# Nanobody designs against Aquifex aeolicus tRNA-specific adenosine deaminase

The nanobody covered a patch of strand and loop, with a little helix, on the tRNA-specific adenosine deaminase of Aquifex aeolicus. This surface mixed aromatic, aliphatic and charged side chains with exposed backbone. All structures and binding effects here were inferred by computation, and none was observed experimentally.

Target sequence: MGKEYFLKVALREAKRAFEKGEVPVGAIIVKEGEIISKAHNSVEELKDPTAHAEMLAIKEACRRLNTKYLEGCELYVTLEPCIMCSYALVLSRIEKVIFSALDKKHGGVVSVFNILDEPTLNHRVKWEYYPLEEASELLSEFFKKLRNNII

Starting nanobody: QLQLVESGGGLVQPGGSLRLSCEASGFTVSDYNMAWYRQAPGKQRELVAFISDDDPIYYADSVKGRFTISRDNAKNTVYLQMNSLRPEDTAIYYCAKLGSSSPPKNRGYWGKGTPVTVSS

Predicted starting complex, target first:
């Protein structure tokens, strides 16, 4: 199964977040071609400003694998990780992150900061931008509705 | 020893064009995500464009259709062709070597920047 397949699974999680009035970000963690965890943004639902899709996916994968490190795992996420989530990937020792839209305001990988490329870090998370129009469109639709007070 | 040397900046009239060059040594530009950032005085640094090590190109909305990023592997150089320049494009432009999708890779590295001024 390829990168686009896994990003489409993450996108389904993003759509669930959208339906709940959450910023529509979905994430999955994959190990050896198998999905270990799936999550979506739940900041409003959990009243937790750190309840991003990536954070929830990492926590669940660690629980299911009974480990604090996600070596050999990849994260597929519909939006570029922010500063917090980018560093959480480093802490988790995940091997790679693939994201399908840039976060122009808060992106921690390439857009605003370069957390994963910081020279002083002792773990190197690989990263890849794999654009999917659906992910960008879903985000644009959400923020348009938010600006117009529809959600 | 890694180096990124930007050149091609300068003073240009609105509507003009400039071509920025970023010559790399110590690594191969096609192996990495390469990017152009810019920072105007008193502003946050912003991503202008990047070219992935395995193909996708991104442009900021403010420059799309006017700027083109490319690389010349024979010269180990990344370019930013800037057309239809506007005063708001005034900034110091920085070339960056970022991470890649493939192992093993070096850490990120930044050039010293080349100033661009768009003014009548």
């Amino acid at each position: 199964m390829g990168k686009e397949y896994f990003l489409k699974v993450a996108l389904r999680e993003a759509k669930r977040a959208f339906e709940k009035g959450e910023v529509p970000v979905g994430a999955i963690i994959v190990k050896e071609g198998e999905i270990i965890s799936k999550a979506h943004n739940s900041v409003e639902e959990l009243k937790d400003p750190t309840a991003h899709a990536e954070m929830l996916a990492i926590k669940e994968a660690c629980r299911r694998l009974n480990t604090k490190y996600l070596e050999g795992c990849e994260l597929y996420v519909t939006l570029e990780p922010c500063i917090m989530c980018s560093y959480a990937l480093v802490l988790s020792r995940i091997e790679k992150v693939i994201f399908s839209a840039l976060d122009k305001k808060h992106g921690g990988v390439v857009s605003v900061f370069n957390i994963l490329d910081e020279p002083t870090l002792n773990h190197r998370v690989k990263w890849e931008y794999y654009p999917l129009e659906e992910a960008s469109e879903l985000l644009s639709e959400f923020f348009k509705k938010l600006r117009n007070n529809i959600i | 020893q890694l180096q990124l040397v930007e050149s091609g900046g300068g003073l240009v009239q609105p509507g003009g064009s400039l071509r920025l060059s970023c010559e790399a040594s110590g690594f191969t530009v096609s192996d990495y995500n390469m990017a152009w950032y810019r920072q105007a005085p008193g502003k946050q640094r912003e991503l202008v464009a990047f070219i992935s090590d395995d193909d996708p190109i991104y442009y900021a909305d403010s420059v799309k259709g006017r700027f083109t990023i490319s690389r010349d592997n024979a010269k180990n150089t990344v370019y930013l062709q800037m057309n239809s320049l506007r005063p708001e494009d005034t900034a110091i432009y920085y070339c960056a070597k970022l991470g890649s999708s493939s192992p093993p890779k070096n850490r990120g590295y930044w050039g010293k920047g080349t100033p661009v001024t768009v003014s009548s």

Numbering is sequential along each chain and follows no antibody scheme. Initially, the binder's framework lay against target Val110 and Asn114, CDR2 covered target Leu102, Tyr129 and Pro131, and CDR1 met target Trp127. CDR3 ran past target Asp117 and the stretch from Arg124 to Glu128. Each design was compared with its parent, the best sequence up to that point.

## Design 1

Valine in place of Pro56, with arginine in place of Pro104, was predicted to boost binding and gave a new parent. In CDR2, Val56 kept proline's contact with target Pro131 and also reached Tyr129. In CDR3, Arg104 grazed target Arg124, where proline had lacked a steady partner, while binder Ser101 lost its contacts. Neither mutation could be credited alone.

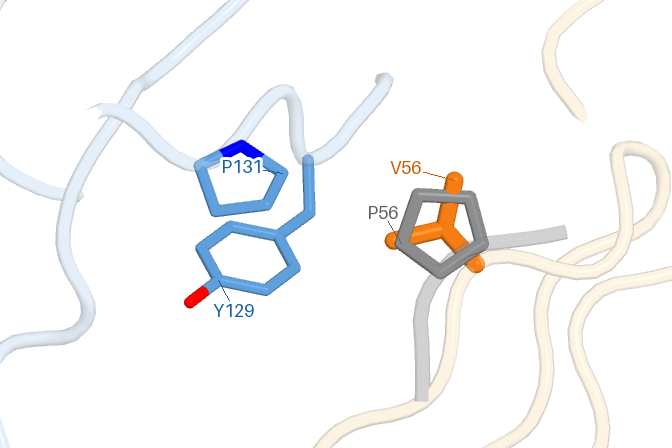
Valine (orange) in place of Pro56 (gray), beside target Tyr129 and Pro131 (blue). Here and below, any dashes link polar atoms that lie close in one sampled model; some don't hold up in repeat predictions, and the text doesn't count them.

## Design 2

Threonine in place of Pro103 was strongly favored by the calculation and was carried forward. Both residues only brushed target Lys126, but binder Ser100 gained a backbone hydrogen bond with target Trp127, and binder Ser101 settled against target Glu128. Removing proline's rigid ring may have let CDR3 align with the target strand.

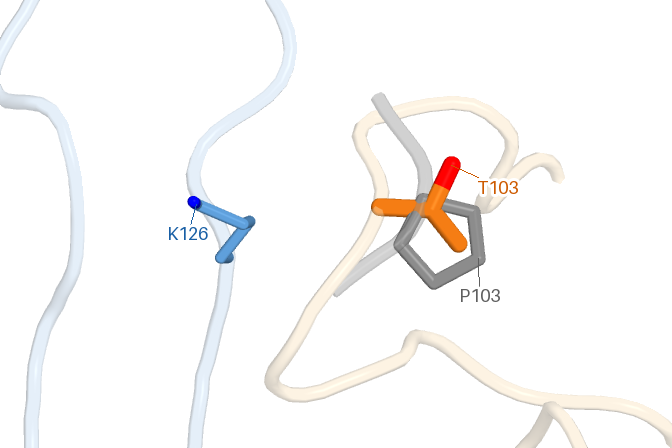
Threonine in place of Pro103, near target Lys126.

## Design 3

Histidine in place of Asn33 and glycine in place of Asn106 were together predicted to be helpful, and both were kept. In CDR1, His33 still rested on target Trp127 and added a hydrogen bond to its backbone. Gly106 gave up asparagine's packing on target Arg124, only skimming it and Asp117. Binder Phe50 also gained contact with target Leu102.

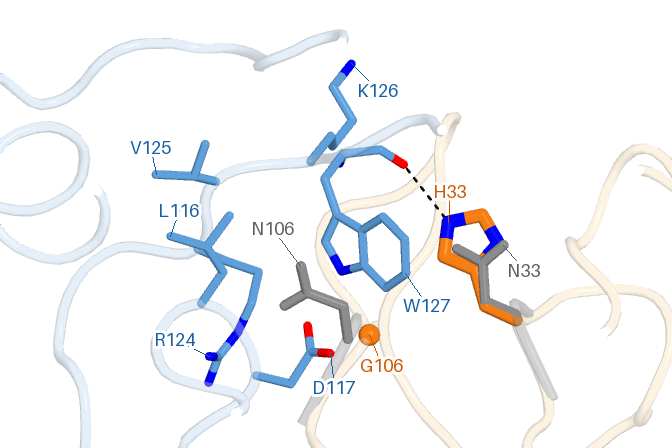
Histidine in place of Asn33 and glycine in place of Asn106, with target Asp117, Arg124 and Trp127.

## Design 4

Methionine in place of His33 was predicted to be very harmful. Histidine had packed against and hydrogen-bonded to target Trp127, whereas the mutant could not be placed reliably. The site may prefer a compact polar group to a flexible, nonpolar chain.

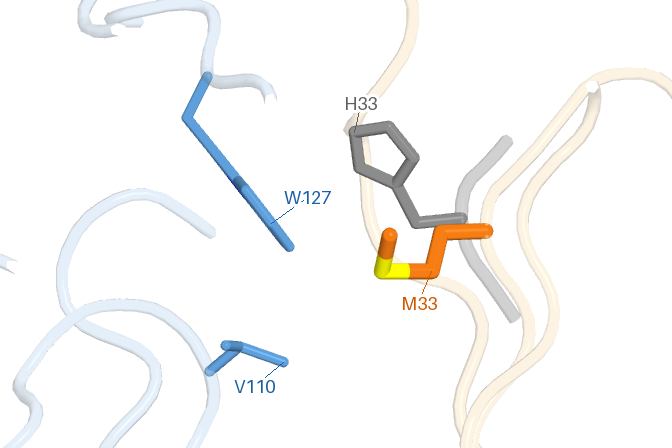
Methionine in place of His33, with target Val110 and Trp127.

## Design 5

With glutamine in place of Ser100, binding was predicted to diminish. This CDR3 residue kept its backbone bond to target Trp127, but binder Ser101 left target Glu128 as new contacts formed elsewhere. The longer side chain may have shifted the loop.

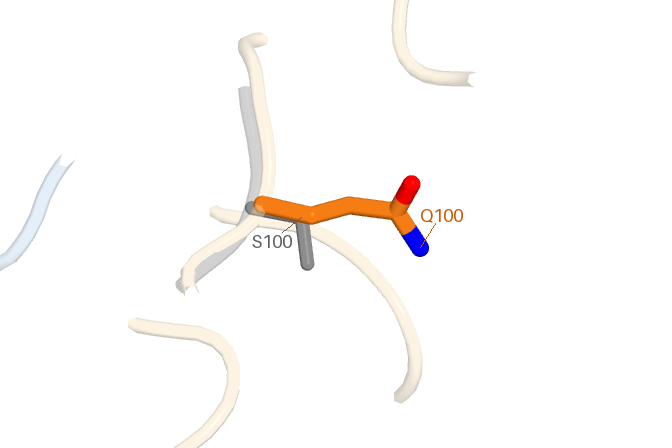
Glutamine in place of Ser100, with no target residue near enough to draw.

## Design 6

Tyrosine in place of Ser100 was heavily disfavored by the calculation. The backbone bond to target Trp127 vanished, leaving only a glancing contact with target Asp117. Binder Leu98 slid from target Trp127 to Asp117, and hydrogen bonds to target Lys96 and Asn114 were lost. The ring seemed too bulky for the parent's loop arrangement.

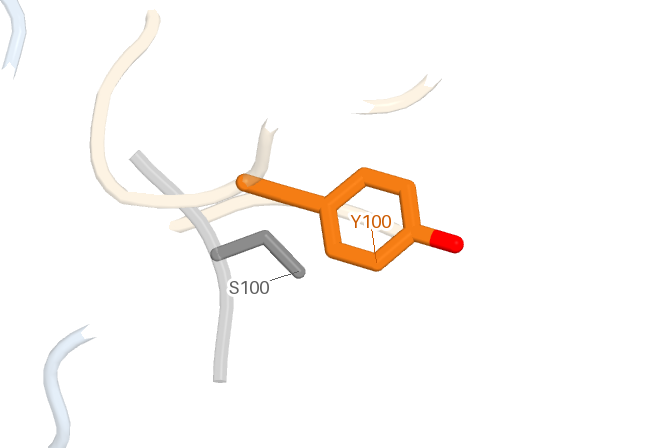
Tyrosine in place of Ser100, with no target residue within drawing range.

## Design 7

Phenylalanine in place of Val56, plus tyrosine in place of Gly108, was predicted to diminish binding sharply. In the parent, Val56 lay on target Tyr129 and Pro131, and Gly108 in CDR3 paired backbones with target Asp117. No dependable pose emerged to show which mutation was responsible.

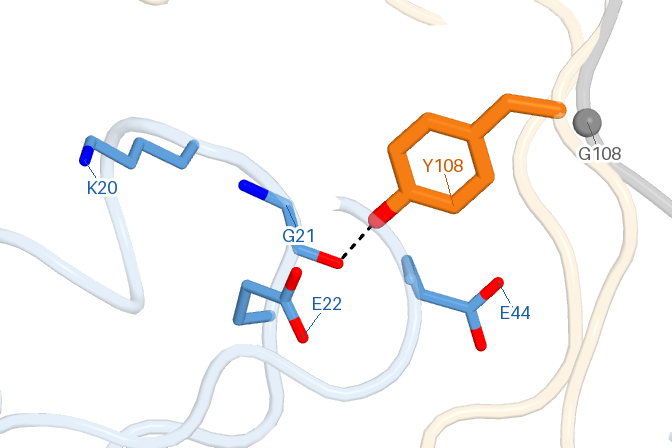
Tyrosine in place of Gly108, with the parent overlaid on the new pose near target Lys20, Glu22 and Glu44.

## Design 8

Valine in place of Phe50 and arginine in place of Gly99 were jointly predicted to be very harmful. The resulting pose was uncertain. Phe50 in CDR2 had covered target Leu102, Val110 and Tyr129, while the Gly99 backbone in CDR3 had bonded to target Asp117. Lost hydrophobic cover, crowding by arginine, or both could explain the result.

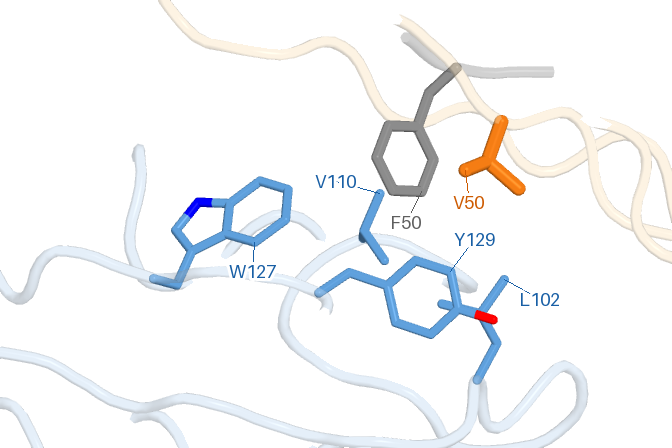
Valine in place of Phe50, among target Leu102, Val110, Trp127 and Tyr129.

## Design 9

Isoleucine in place of Val56, with arginine in place of Tyr58, was strongly disfavored by the calculation. Both parent residues had pressed on target Tyr129, with Val56 also on target Pro131 and Tyr58 on target Leu102. Putting a charge on this hydrophobic patch may have been costly, though the mutant gave no reliable pose to check.

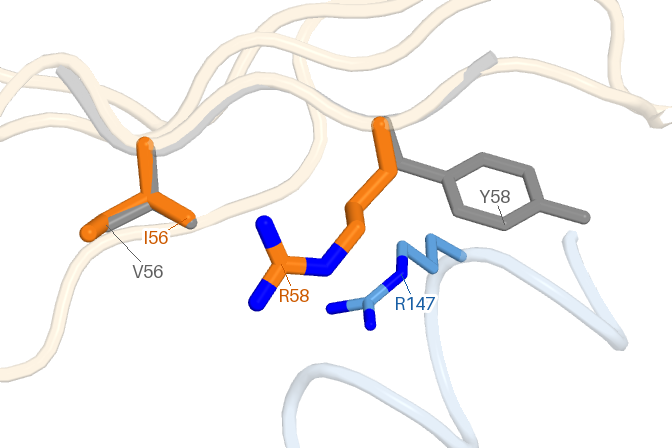
Isoleucine in place of Val56 and arginine in place of Tyr58, with the parent overlaid on the new pose near target Arg147.

## Design 10

Glycine in place of both Asp54 and Arg107 was predicted to boost binding slightly, and this design became the parent. Asp54 in CDR2 had sat near target Glu128, and Arg107 in CDR3 near target Arg124, each a pairing of like charges. The glycines made little or no contact, but binder Gly106 gained a backbone bond to target Arg124. Reduced repulsion may have just outweighed losing arginine's hydrogen bond and packing with target Pro119.

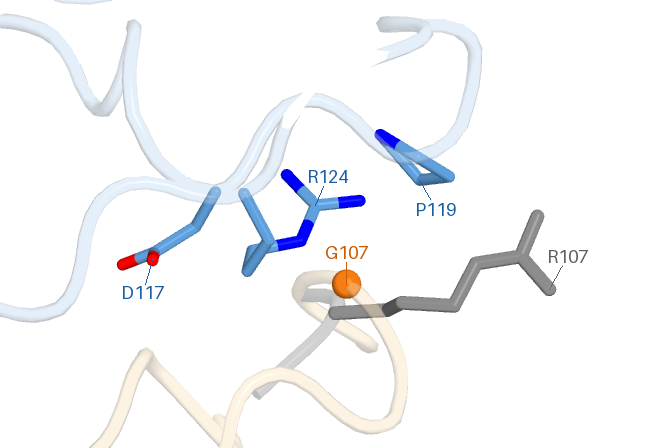
Glycine in place of Arg107, beside target Asp117, Pro119 and Arg124.

## Design 11

Tyrosine in place of Val56 was predicted to be harmless but no improvement, so the parent stayed. The ring retained target Tyr129 and Pro131 and added Tyr130, while binder Gly106 lost its bond to target Arg124. The position apparently had room for bulk without needing it.

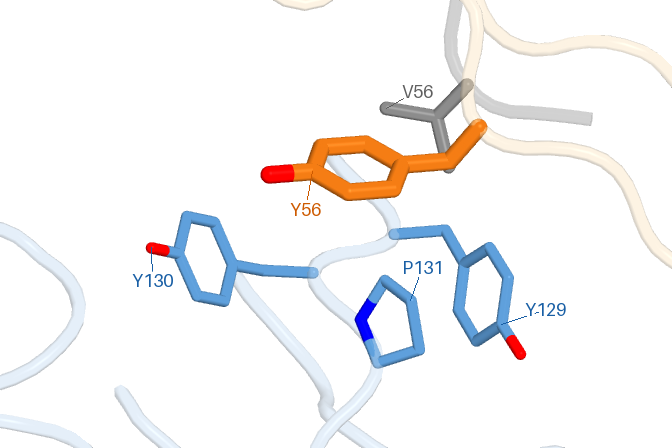
Tyrosine in place of Val56, against target Tyr129, Tyr130 and Pro131.

## Design 12

Lysine in place of Gly99 was predicted to diminish binding greatly. It kept the backbone bond to target Asp117, bonded to the backbones of target Leu116 and Val125, and added packing. However, binder Ser100 lost its pairing with target Trp127, and binder Ser101 left target Glu128. Making room for lysine probably pried CDR3 off the strand.

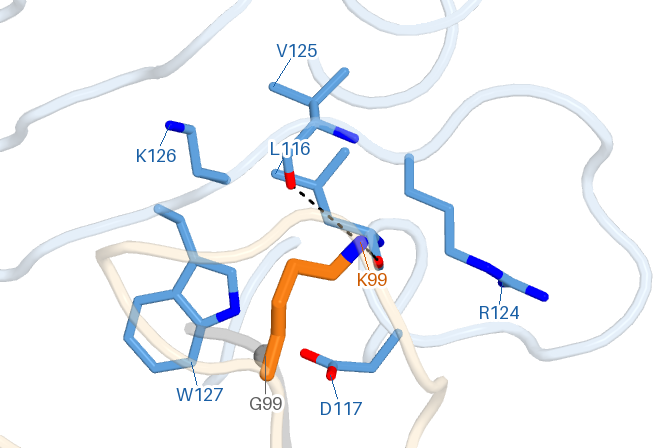
Lysine in place of Gly99, among target Leu116, Asp117, Val125 and Trp127.

## Design 13

Proline in place of Val56 and lysine in place of Ser102 left predicted binding about level, and neither was adopted. Proline, like valine, touched target Tyr129 and Pro131. In CDR3, lysine only grazed target Lys126, as serine had. Valine therefore looked dispensable in this parent.

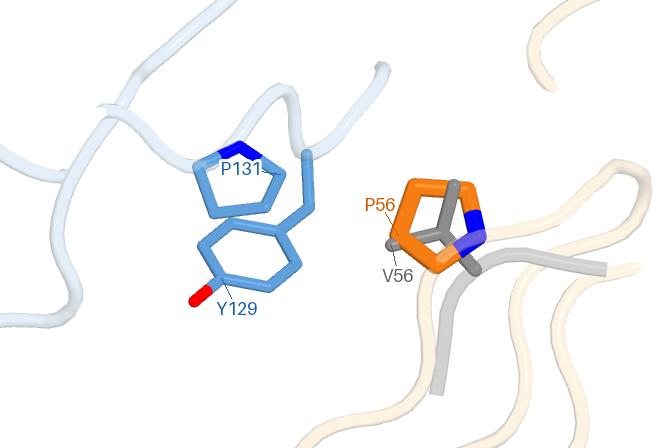
Proline in place of Val56, with target Tyr129 and Pro131.

## Design 14

Lysine in place of Ser102, now with proline in place of Arg104, was neither favored nor disfavored by the calculation, and the parent stood. Position 102 still brushed target Lys126. Proline preserved arginine's packing on target Arg124 and Lys126 but not its salt bridge to target Glu95, suggesting that the bridge contributed little.

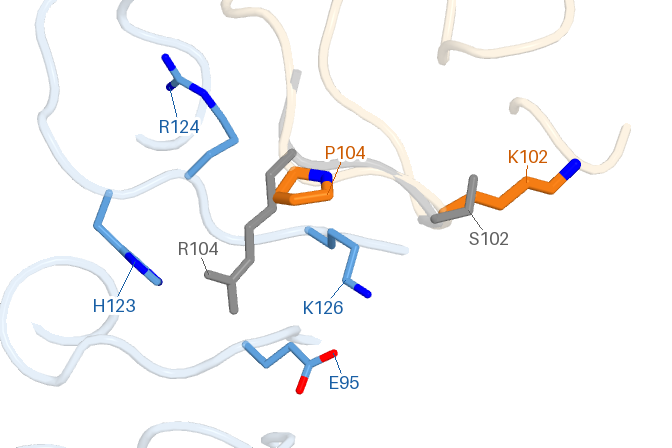
Lysine in place of Ser102 and proline in place of Arg104, near target Glu95, Arg124 and Lys126.

## Design 15

Aspartate in place of Val56, paired with proline in place of Arg104, was predicted to be harmful. Asp56 kept target Pro131 but lost Tyr129, and Pro104 retained only target Arg124. Because Design 14 had tolerated that proline, the likelier cause was a carboxylate against a nonpolar surface.

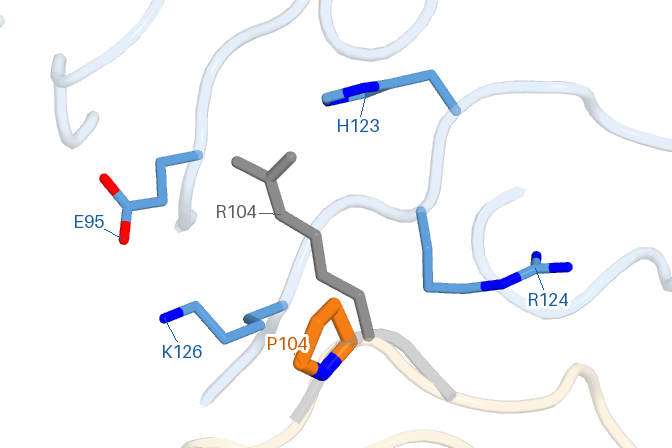
Proline in place of Arg104, with target Glu95, His123, Arg124 and Lys126.

## Design 16

Arginine in place of Ser30 and aspartate in place of His33, both in CDR1, were heavily disfavored by the calculation. The mutant's placement was unreliable. Ser30 had made no steady contact, whereas His33 had engaged target Trp127, which cast more suspicion on the aspartate.

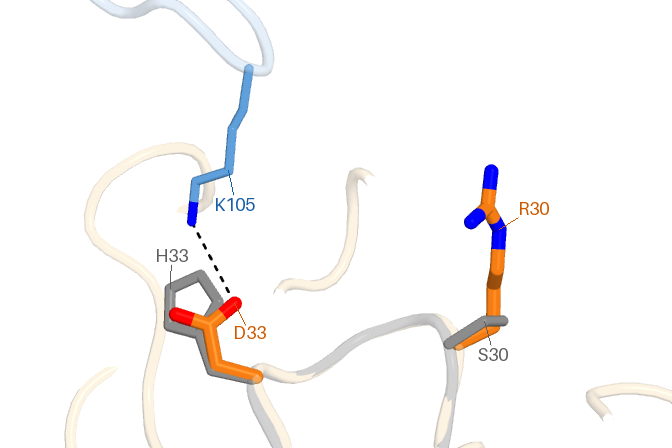
Arginine in place of Ser30 and aspartate in place of His33, with the parent overlaid on the new pose near target Lys105.

## Design 17

Phenylalanine in place of Ser100, with asparagine in place of Gly107, was predicted to be very harmful. Asn107 turned faint contacts into hydrogen bonds with target Pro119 and Arg124. Phe100, however, traded the backbone bond with target Trp127 for packing on target Arg124 and Val125. As in Design 6, an aromatic ring here seemed to displace the loop.

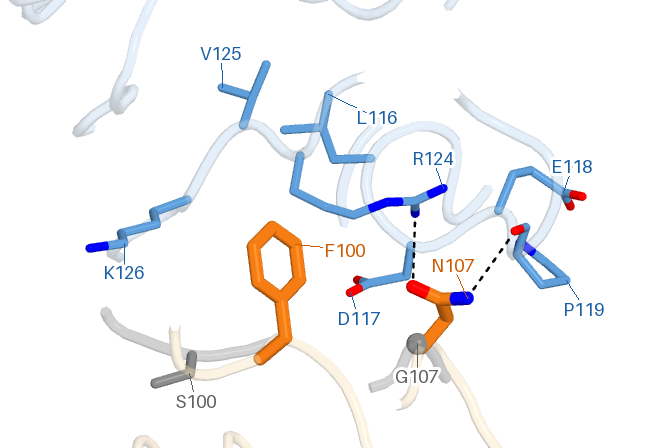
Phenylalanine in place of Ser100 and asparagine in place of Gly107, with the parent overlaid on the new pose near target Pro119, Arg124 and Val125.

## Design 18

Asparagine in place of His33 was predicted to be roughly neutral, and the parent was retained. Asparagine packed on target Trp127 without histidine's hydrogen bond. CDR3 lost backbone bonds, while binder Arg104 gained bonds to target His123 and Arg124, perhaps in compensation. This hinted that the gain in Design 3 had not depended on histidine.

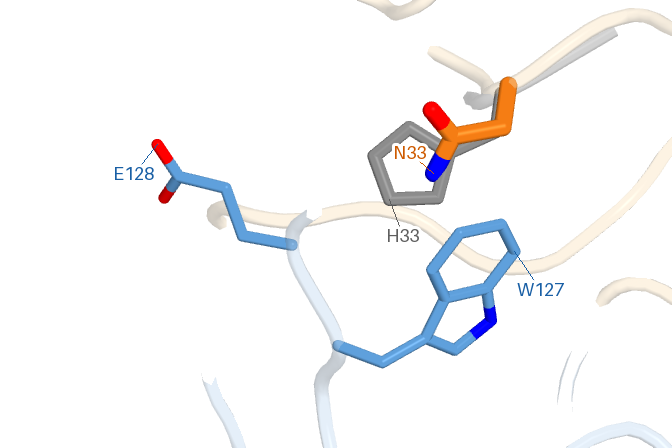
Asparagine in place of His33, beside target Trp127 and Glu128.

## The best design and what the predictions favored

Design 10 was the best overall, strongly favored over the start and with a confidently predicted interface. It carried His33, Gly54, Val56, Thr103, Arg104, Gly106 and Gly107.

Final nanobody: QLQLVESGGGLVQPGGSLRLSCEASGFTVSDYHMAWYRQAPGKQRELVAFISDGDVIYYADSVKGRFTISRDNAKNTVYLQMNSLRPEDTAIYYCAKLGSSSTRKGGGYWGKGTPVTVSS

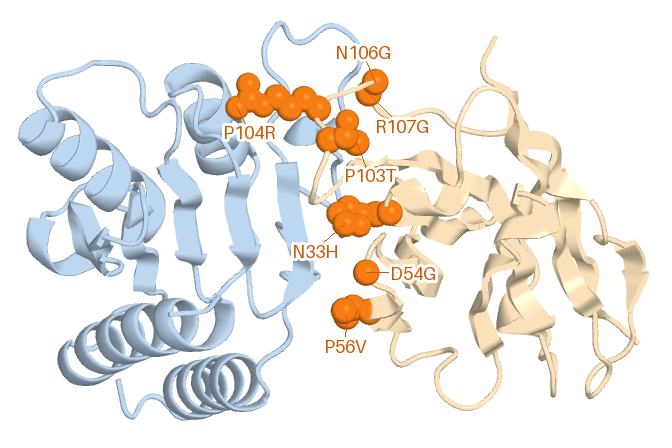
The final complex, with the target pale blue, the binder pale orange and side chains that differ from the start as orange spheres.

The predictions favored a CDR3 that bound largely through its backbone, with Gly99 and Gly108 on target Asp117, Ser100 on target Trp127, and Ser101 on target Lys96. Glycine suited binder position 99 and serine position 100, and threonine in place of Pro103 gave the only large single-step gain.

Around this loop, they favored histidine or asparagine at binder position 33 against target Trp127, and an uncharged packing residue at 56 (valine, proline or tyrosine) over target Tyr129 and Pro131. The binder's aromatic Phe50 and Tyr58 appeared worth keeping, although each was changed only alongside another mutation. Framework Tyr37, Arg45, Leu47 and Trp110 covered target Val110 and Asn114, and binder Asp61 formed a salt bridge with target Lys104, but none of these was varied.

The predictions disfavored larger side chains at binder positions 99 and 100, even when they added contacts, and methionine at 33. Less certainly, paired mutations argued against aspartate at 33 or 56, arginine at 58, bulk at 108, and like charges facing target Arg124 and Glu128.